Biochemist: What is the target, and where does the binder sit?

Structural biologist: It is a Cupin 2 conserved barrel domain-containing protein from Desulfovibrio, possibly just one domain of it. The site is a set of strands and adjoining loops, largely hydrophobic but with several charged side chains. All the structures and binding effects we discuss are computed, and none is measured.

Biochemist: The target sequence is: MTQPNHETIINTRNVLVRVMRLGPRESSPQHFHTEITDTMVGLSGPVVVTEHAVAAITSGEQTGTPQPKEKATEVAVSLAPGERHSVPPLTSHSVSNPGDEPVEYLLIQGVGKYDFILTV

The starting design, a 92-residue minibinder, is: MSKMERKVDKALDQLAEEAKKKGDPDGLEAVKILKRLLRRIKGRFNNNPEAFEKFLSDEEHIELLIAAVASQNPRQLRAFRPFLRKVFKDKR

Predicted starting complex, target first:
Amino acid sequence: MTQPNHETIINTRNVLVRVMRLGPRESSPQHFHTEITDTMVGLSGPVVVTEHAVAAITSGEQTGTPQPKEKATEVAVSLAPGERHSVPPLTSHSVSNPGDEPVEYLLIQGVGKYDFILTV
Amino acid sequence: MSKMERKVDKALDQLAEEAKKKGDPDGLEAVKILKRLLRRIKGRFNNNPEAFEKFLSDEEHIELLIAAVASQNPRQLRAFRPFLRKVFKDKR
Repeated sequence: MTQPNHETIINTRNVLVRVMRLGPRESSPQHFHTEITDTMVGLSGPVVVTEHAVAAITSGEQTGTPQPKEKATEVAVSLAPGERHSVPPLTSHSVSNPGDEPVEYLLIQGVGKYDFILTV
Repeated sequence: MSKMERKVDKALDQLAEEAKKKGDPDGLEAVKILKRLLRRIKGRFNNNPEAFEKFLSDEEHIELLIAAVASQNPRQLRAFRPFLRKVFKDKR
């Protein structure tokens, strides 16, 4: 039996507002959205938003060591209660609880058509 | 009640009164929903009034909530513009 990991407050065609829960040391799946911006606000304790930005690969700069297809940058932002971070569309990210107690954060998703696209 | 929370409550009450006088049921409904939303969010800060004050003090948070409330009706979004000015655009 699974417990609910979120509570929906507003659900319209182009905006979704939810309270999300993460258990101790739990992380959301890595994902991105094509139209909406994800905005996270800390509620009860610290959460970490990790972005996996795709580095631009210029076609004219193939010198030296071959590069794997792996993404070049990772940015982590820690949110205390009341602090905000927004992730633009097409940016892969996840939200994690680094602590040993459950935490909540507010998730505001919009404006735009919702989708949820897993990344590796 | 904190200083920013009092400013927000007062500005929302004023907006609701203006909507009543103009016969604007969409505006009145939008204010009611935003007040309810803010009350629910306050409760999720788990008795941390400083964090809720920090949340309210960031105009972007309030703009996002207004967009969420008015997402189906752009006229409601425009109706909230005077509210944002009353709460956030004071001179230092």

How do they meet?

Structural biologist: Through binder helices 2, 3 and 4. Binder residues I41, F45 and L64 cover the target's L106, L43 and I108, respectively. Salt bridges join binder R40 and R44 to target E7, R44 to target E104, binder K54 to target E83, and binder D58 to target R84. We compare each mutant with the reference, the best design so far, which is initially this one.

Biochemist: What does R44->I do?

Structural biologist: The mutant is far inferior by the score. In helix 2, isoleucine keeps arginine's packing against target V19 and L43 but cannot pair with E7 or E104. Binder R40 also slips off target I9, while binder A68 gains target I10. The lost salt bridges are conspicuous, but these contacts alone do not establish why the drop is so large.

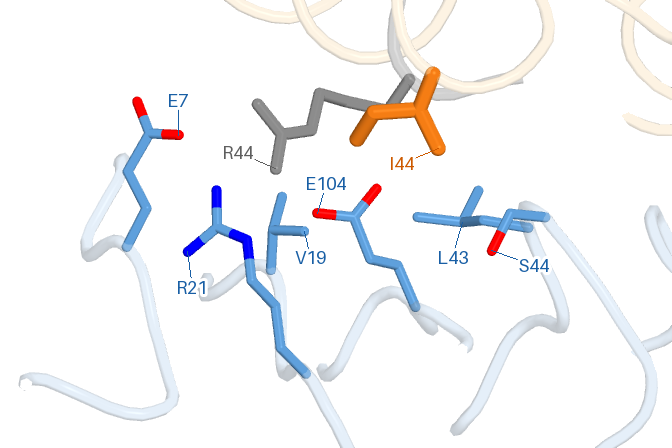
R44->I is shown near target E7, V19, L43 and E104, with the old side chain gray, the new one orange and target residues blue. Only one of the repeated predictions is pictured each time, with dashes for its possible hydrogen bonds; the text goes by what most predictions agree on, which may be fewer bonds.

Biochemist: And A68->N, in helix 4?

Structural biologist: By the score, it is far inferior. Asparagine touches target V15 as alanine does, but elsewhere binder R40 loses its salt bridge to E7, F55 leaves target L106, and S71 loses its hydrogen bond to target T12. I infer that a larger, polar group fits poorly here and unsettles the wider interface.

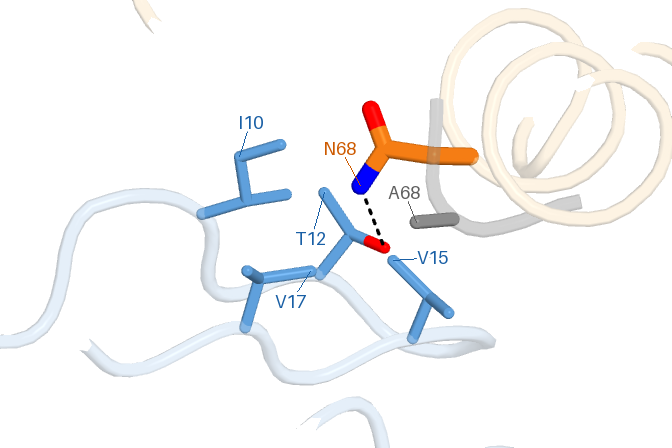
A68->N is shown with target I10, T12, V15 and V17.

Biochemist: How does S71->D fare?

Structural biologist: It is inferior by the score. This helix 4 serine hydrogen bonds to target T12, makes a backbone hydrogen bond with N14 and touches V15. Aspartate bonds to T12, N14 and the backbone of R13 and N14, but gives up V15. Shedding water from a carboxylate may cost more than those bonds return.

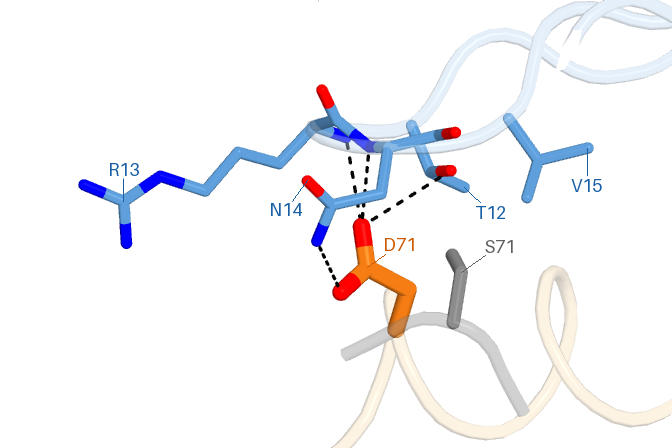
S71->D is shown beside target T12, R13, N14 and V15.

Biochemist: What about E60->V?

Structural biologist: That mutant is superior by the score and becomes the reference. The glutamate in helix 4 lies against target R84 without forming a salt bridge, and valine keeps that packing. Further along the helix, A68 gains contact with target I10, and S71 packs against T12. A compact nonpolar group probably suits the hydrocarbon portion of arginine better than an unpaired charge does.

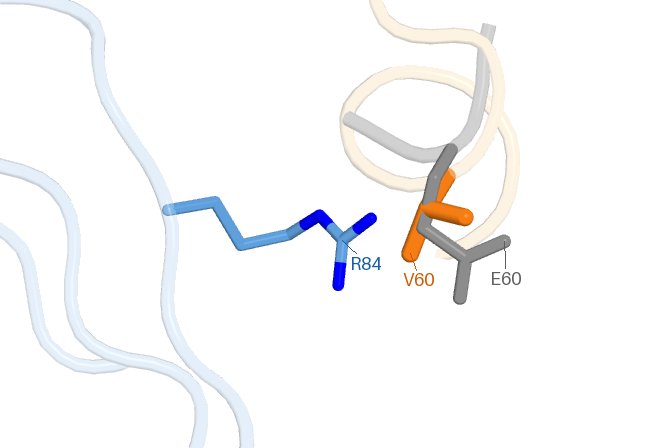
E60->V is shown next to target R84.

Biochemist: At the same position, what happens with V60->S?

Structural biologist: The result is far inferior by the score. Serine scarcely reaches target R84, and the packing of A68 on I10 and S71 on T12 disappears. Removing the charge is apparently not enough: the position seems to need nonpolar bulk against the arginine. Valine stays.

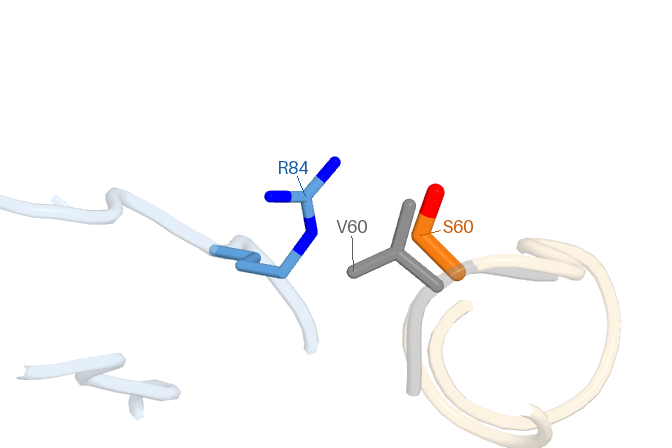
V60->S is shown alongside target R84.

Biochemist: Back in helix 2, how does R44->V compare?

Structural biologist: It is about level with the reference, so we keep arginine. Valine forfeits the salt bridges to target E7 and E104, retains V19 and L43, and adds I9. Binder R40 trades its E7 salt bridge for a hydrogen bond to the I9 backbone, and I41 gains target I10, while F45 and K54 lose some packing. The salt bridges thus appear dispensable. The contacts do not settle why isoleucine fares so differently, and that comparison uses a reference without V60.

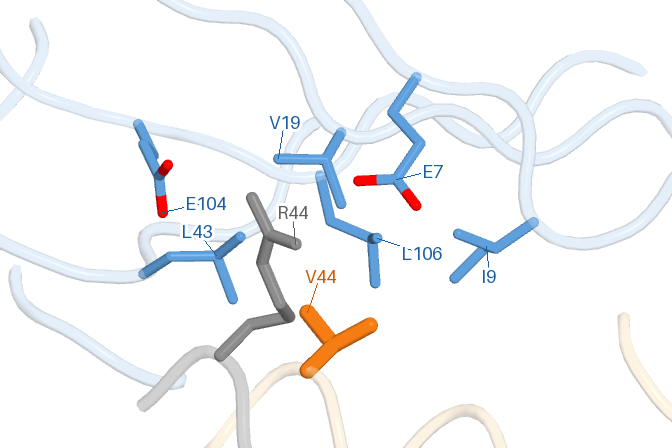
R44->V is shown among target E7, I9, V19, L43, E104 and L106.

Biochemist: And with an aromatic ring, R44->Y?

Structural biologist: The score is essentially unchanged. Tyrosine hydrogen bonds to target E7 and rests against V19, L43 and E104. A ring with a polar tip plausibly substitutes for arginine's long stem and charged end, without an advantage that would change the reference.

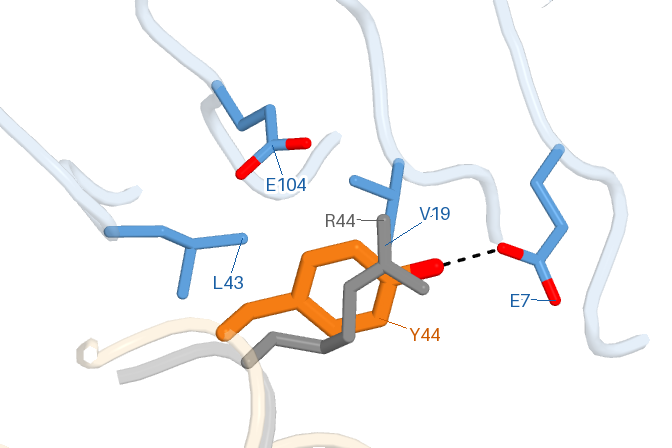
R44->Y is shown with target E7, V19, L43 and E104.

Biochemist: What comes of L37->I?

Structural biologist: It is neither superior nor inferior by the score. In the reference, this helix 2 leucine touches target I10, whereas isoleucine reaches both I9 and I10. Both offer similar hydrophobic surface, which may be why the added contact counts for little. Leucine remains.

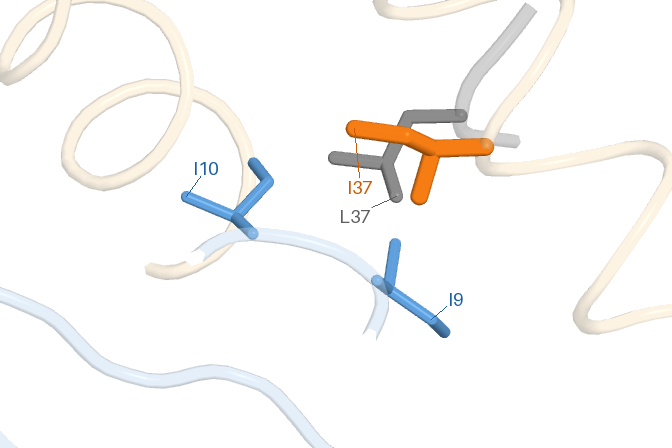
L37->I is shown beside target I9 and I10.

Biochemist: In helix 3, what is the effect of K54->I?

Structural biologist: The mutant roughly ties with the reference and is not adopted. Lysine lies against target G82 and E83 and forms a salt bridge with the latter. Isoleucine keeps only G82, and binder Q72 also loses target T12. The charge pair seems to contribute little, as is common when water competes for both partners.

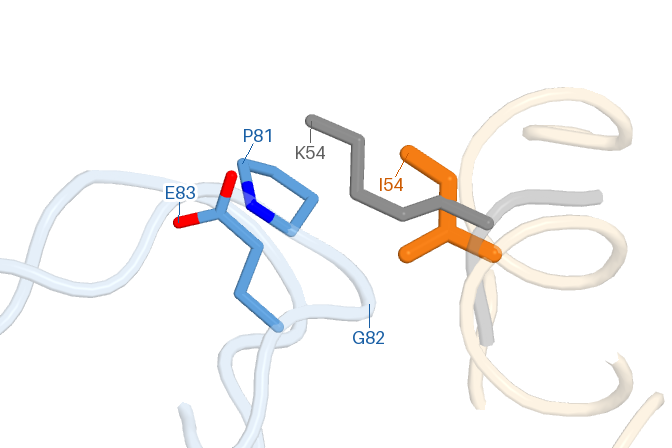
K54->I is shown near target P81, G82 and E83.

Biochemist: How about R44->K?

Structural biologist: There is no real change by the score. Lysine retains the salt bridge to target E7 and the packing on V19 and L43. It loses E104 and puts its positive charge near target R21, while binder Q72 leaves T12. Those differences appear tolerable, but arginine stays.

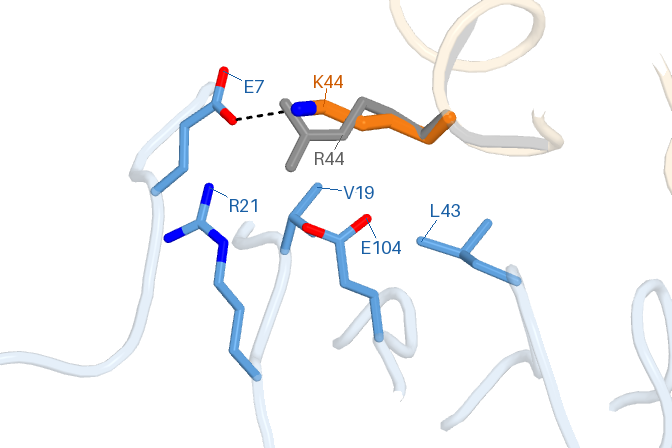
R44->K is shown with target E7, V19, R21, L43 and E104.

Biochemist: What does L65->F do in helix 4?

Structural biologist: It scores about the same, so the reference stands. Leucine only grazes target I108, while phenylalanine packs against both I108 and V17. Meanwhile, binder S71 and Q72 lose their packing on target T12. The local gain may be offset farther along the helix.

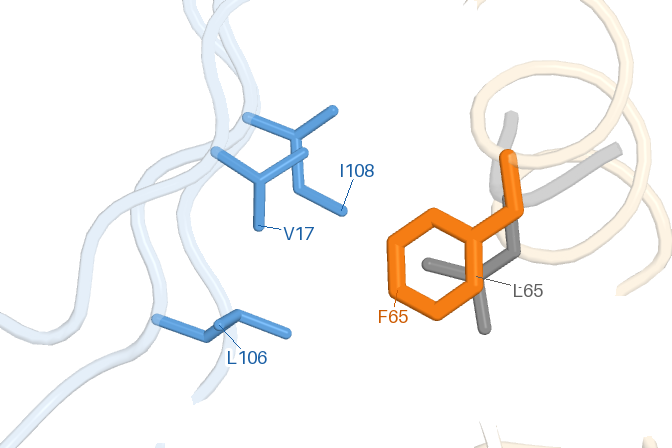
L65->F is shown with target V17, L106 and I108.

Biochemist: And H61->V?

Structural biologist: By the score it is superior, so the reference now carries V60 and V61. Histidine hydrogen bonds to target R84 in the starting design, but in the V60 background it only packs against R84 and V41. Valine keeps both contacts, and binder L65 now settles against target V17 and I108. Binder F55 loosens from V41 and L106, and Q72 from T12. My inference is that a smaller, nonpolar side chain lets helix 4 sit better on the strands.

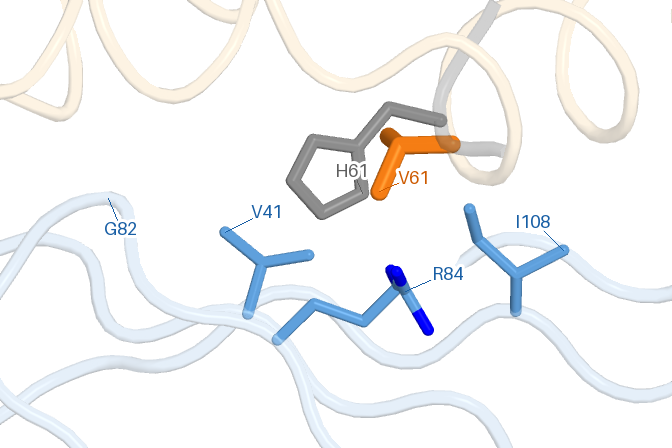
H61->V is shown among target V41, G82, R84 and I108.

Biochemist: Where does F55->M land?

Structural biologist: About even with the new reference, and it is not carried forward. This helix 3 phenylalanine now only brushes target V41, G82 and L106. Flexible methionine makes firmer contact with V41, but that evidently adds little.

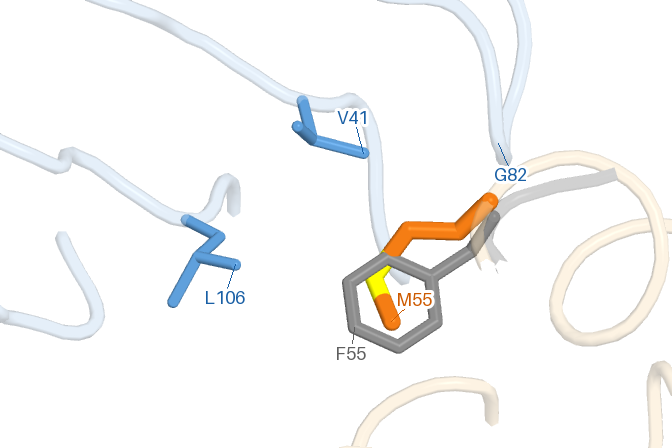
F55->M is shown near target V41, G82 and L106.

Biochemist: What about R44->K with both valines present?

Structural biologist: Again the score hardly moves, and arginine stays. Lysine keeps target E7, V19 and L43 but loses E104, and here both side chains lie near the like charge of target R21. Binder L37 and F55 gain packing, and R40 bonds to the target's T8 backbone, while V61 leaves V41 and L65 leaves V17 and I108. These shifts may roughly cancel.

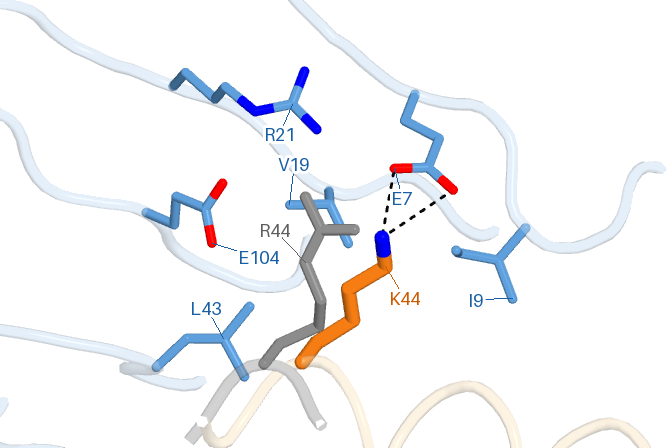
R44->K is shown amid target E7, I9, V19, R21, L43 and E104.

Biochemist: How does F55->Y turn out?

Structural biologist: It is comparable by the score, so phenylalanine remains. Tyrosine skims target V41, G82 and L106 just as lightly, and binder F45 loses contact with G82. The added hydroxyl finds no partner on the target, consistent with this position contributing little.

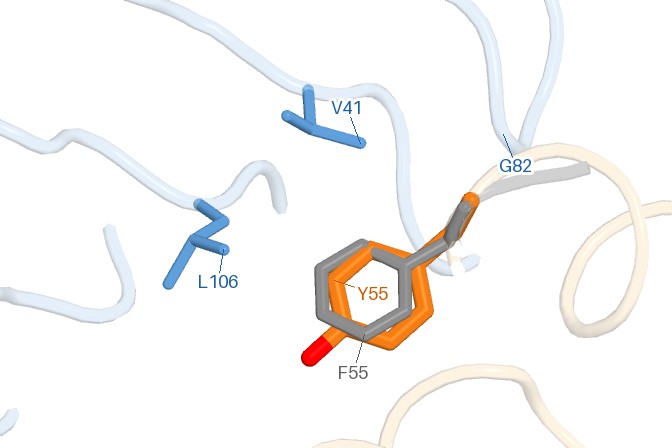
F55->Y is shown beside target V41, G82 and L106.

Biochemist: And the replacement L37->M?

Structural biologist: It makes no appreciable difference to the score and is not kept. Leucine is now at the margin of contact with target I9 and I10. Methionine packs on both, and binder R40 gains a hydrogen bond to the T8 backbone. As with isoleucine, closer contact here brings no predicted benefit.

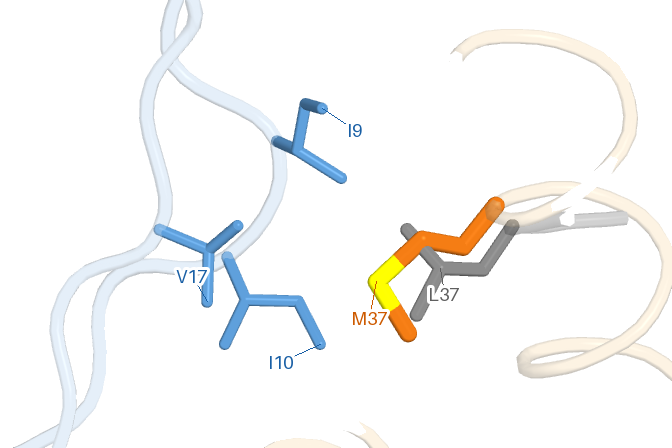
L37->M is shown with target I9, I10 and V17.

Biochemist: What happens with A68->R?

Structural biologist: This mutant is inferior by the score. Alanine nestles against target I10 and V15. Arginine keeps V15 and hydrogen bonds to the backbone of N14, Q109 and G110, but loses I10. Binder L37, F55 and Q72 gain contacts, yet V61 loses target V41 and L65 loses V17. Taken with asparagine, this suggests that larger polar side chains here disturb the fit, even when they find hydrogen bonds.

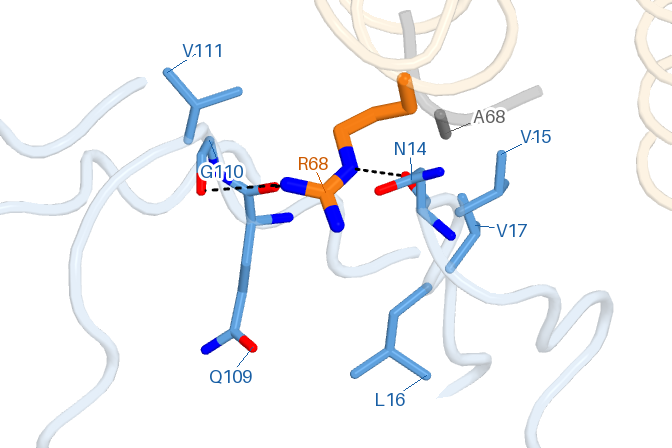
A68->R is shown near target N14, V15, Q109, G110 and V111.

Biochemist: Which design is best overall?

Structural biologist: The one carrying E60->V/H61->V. It is far superior to the start by the score, and its interface is predicted with confidence.

Its sequence is: MSKMERKVDKALDQLAEEAKKKGDPDGLEAVKILKRLLRRIKGRFNNNPEAFEKFLSDEVVIELLIAAVASQNPRQLRAFRPFLRKVFKDKR

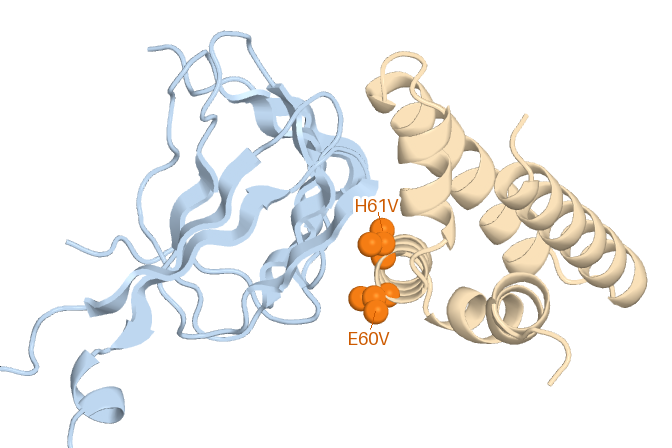
The whole final complex is shown with the target pale blue, the binder pale orange and the side chains that differ from the start as orange spheres.

Biochemist: So what does this target want from a binder?

Structural biologist: The predictions favor a closely fitting, mostly nonpolar helix 4. That means valines at binder positions 60 and 61 against target R84 and V41, leucines at 64 and 65 over T39, V17 and I108, a small alanine at 68 against I10 and V15, and serine at 71 bonding to T12. Binder I41 and F45 supply further packing, and R40 and D58 pair with target E7 and R84, though none of these four is varied.

Position 44 covers target V19 and L43 and accepts arginine, lysine, tyrosine or valine, while 37, 54 and 55 tolerate the replacements tried. The predictions disfavor isoleucine at 44, at least in the starting background, along with serine at 60, larger polar residues at 68 and aspartate at 71. On this surface, they reward compact nonpolar packing beside R84 more than added hydrogen bonds.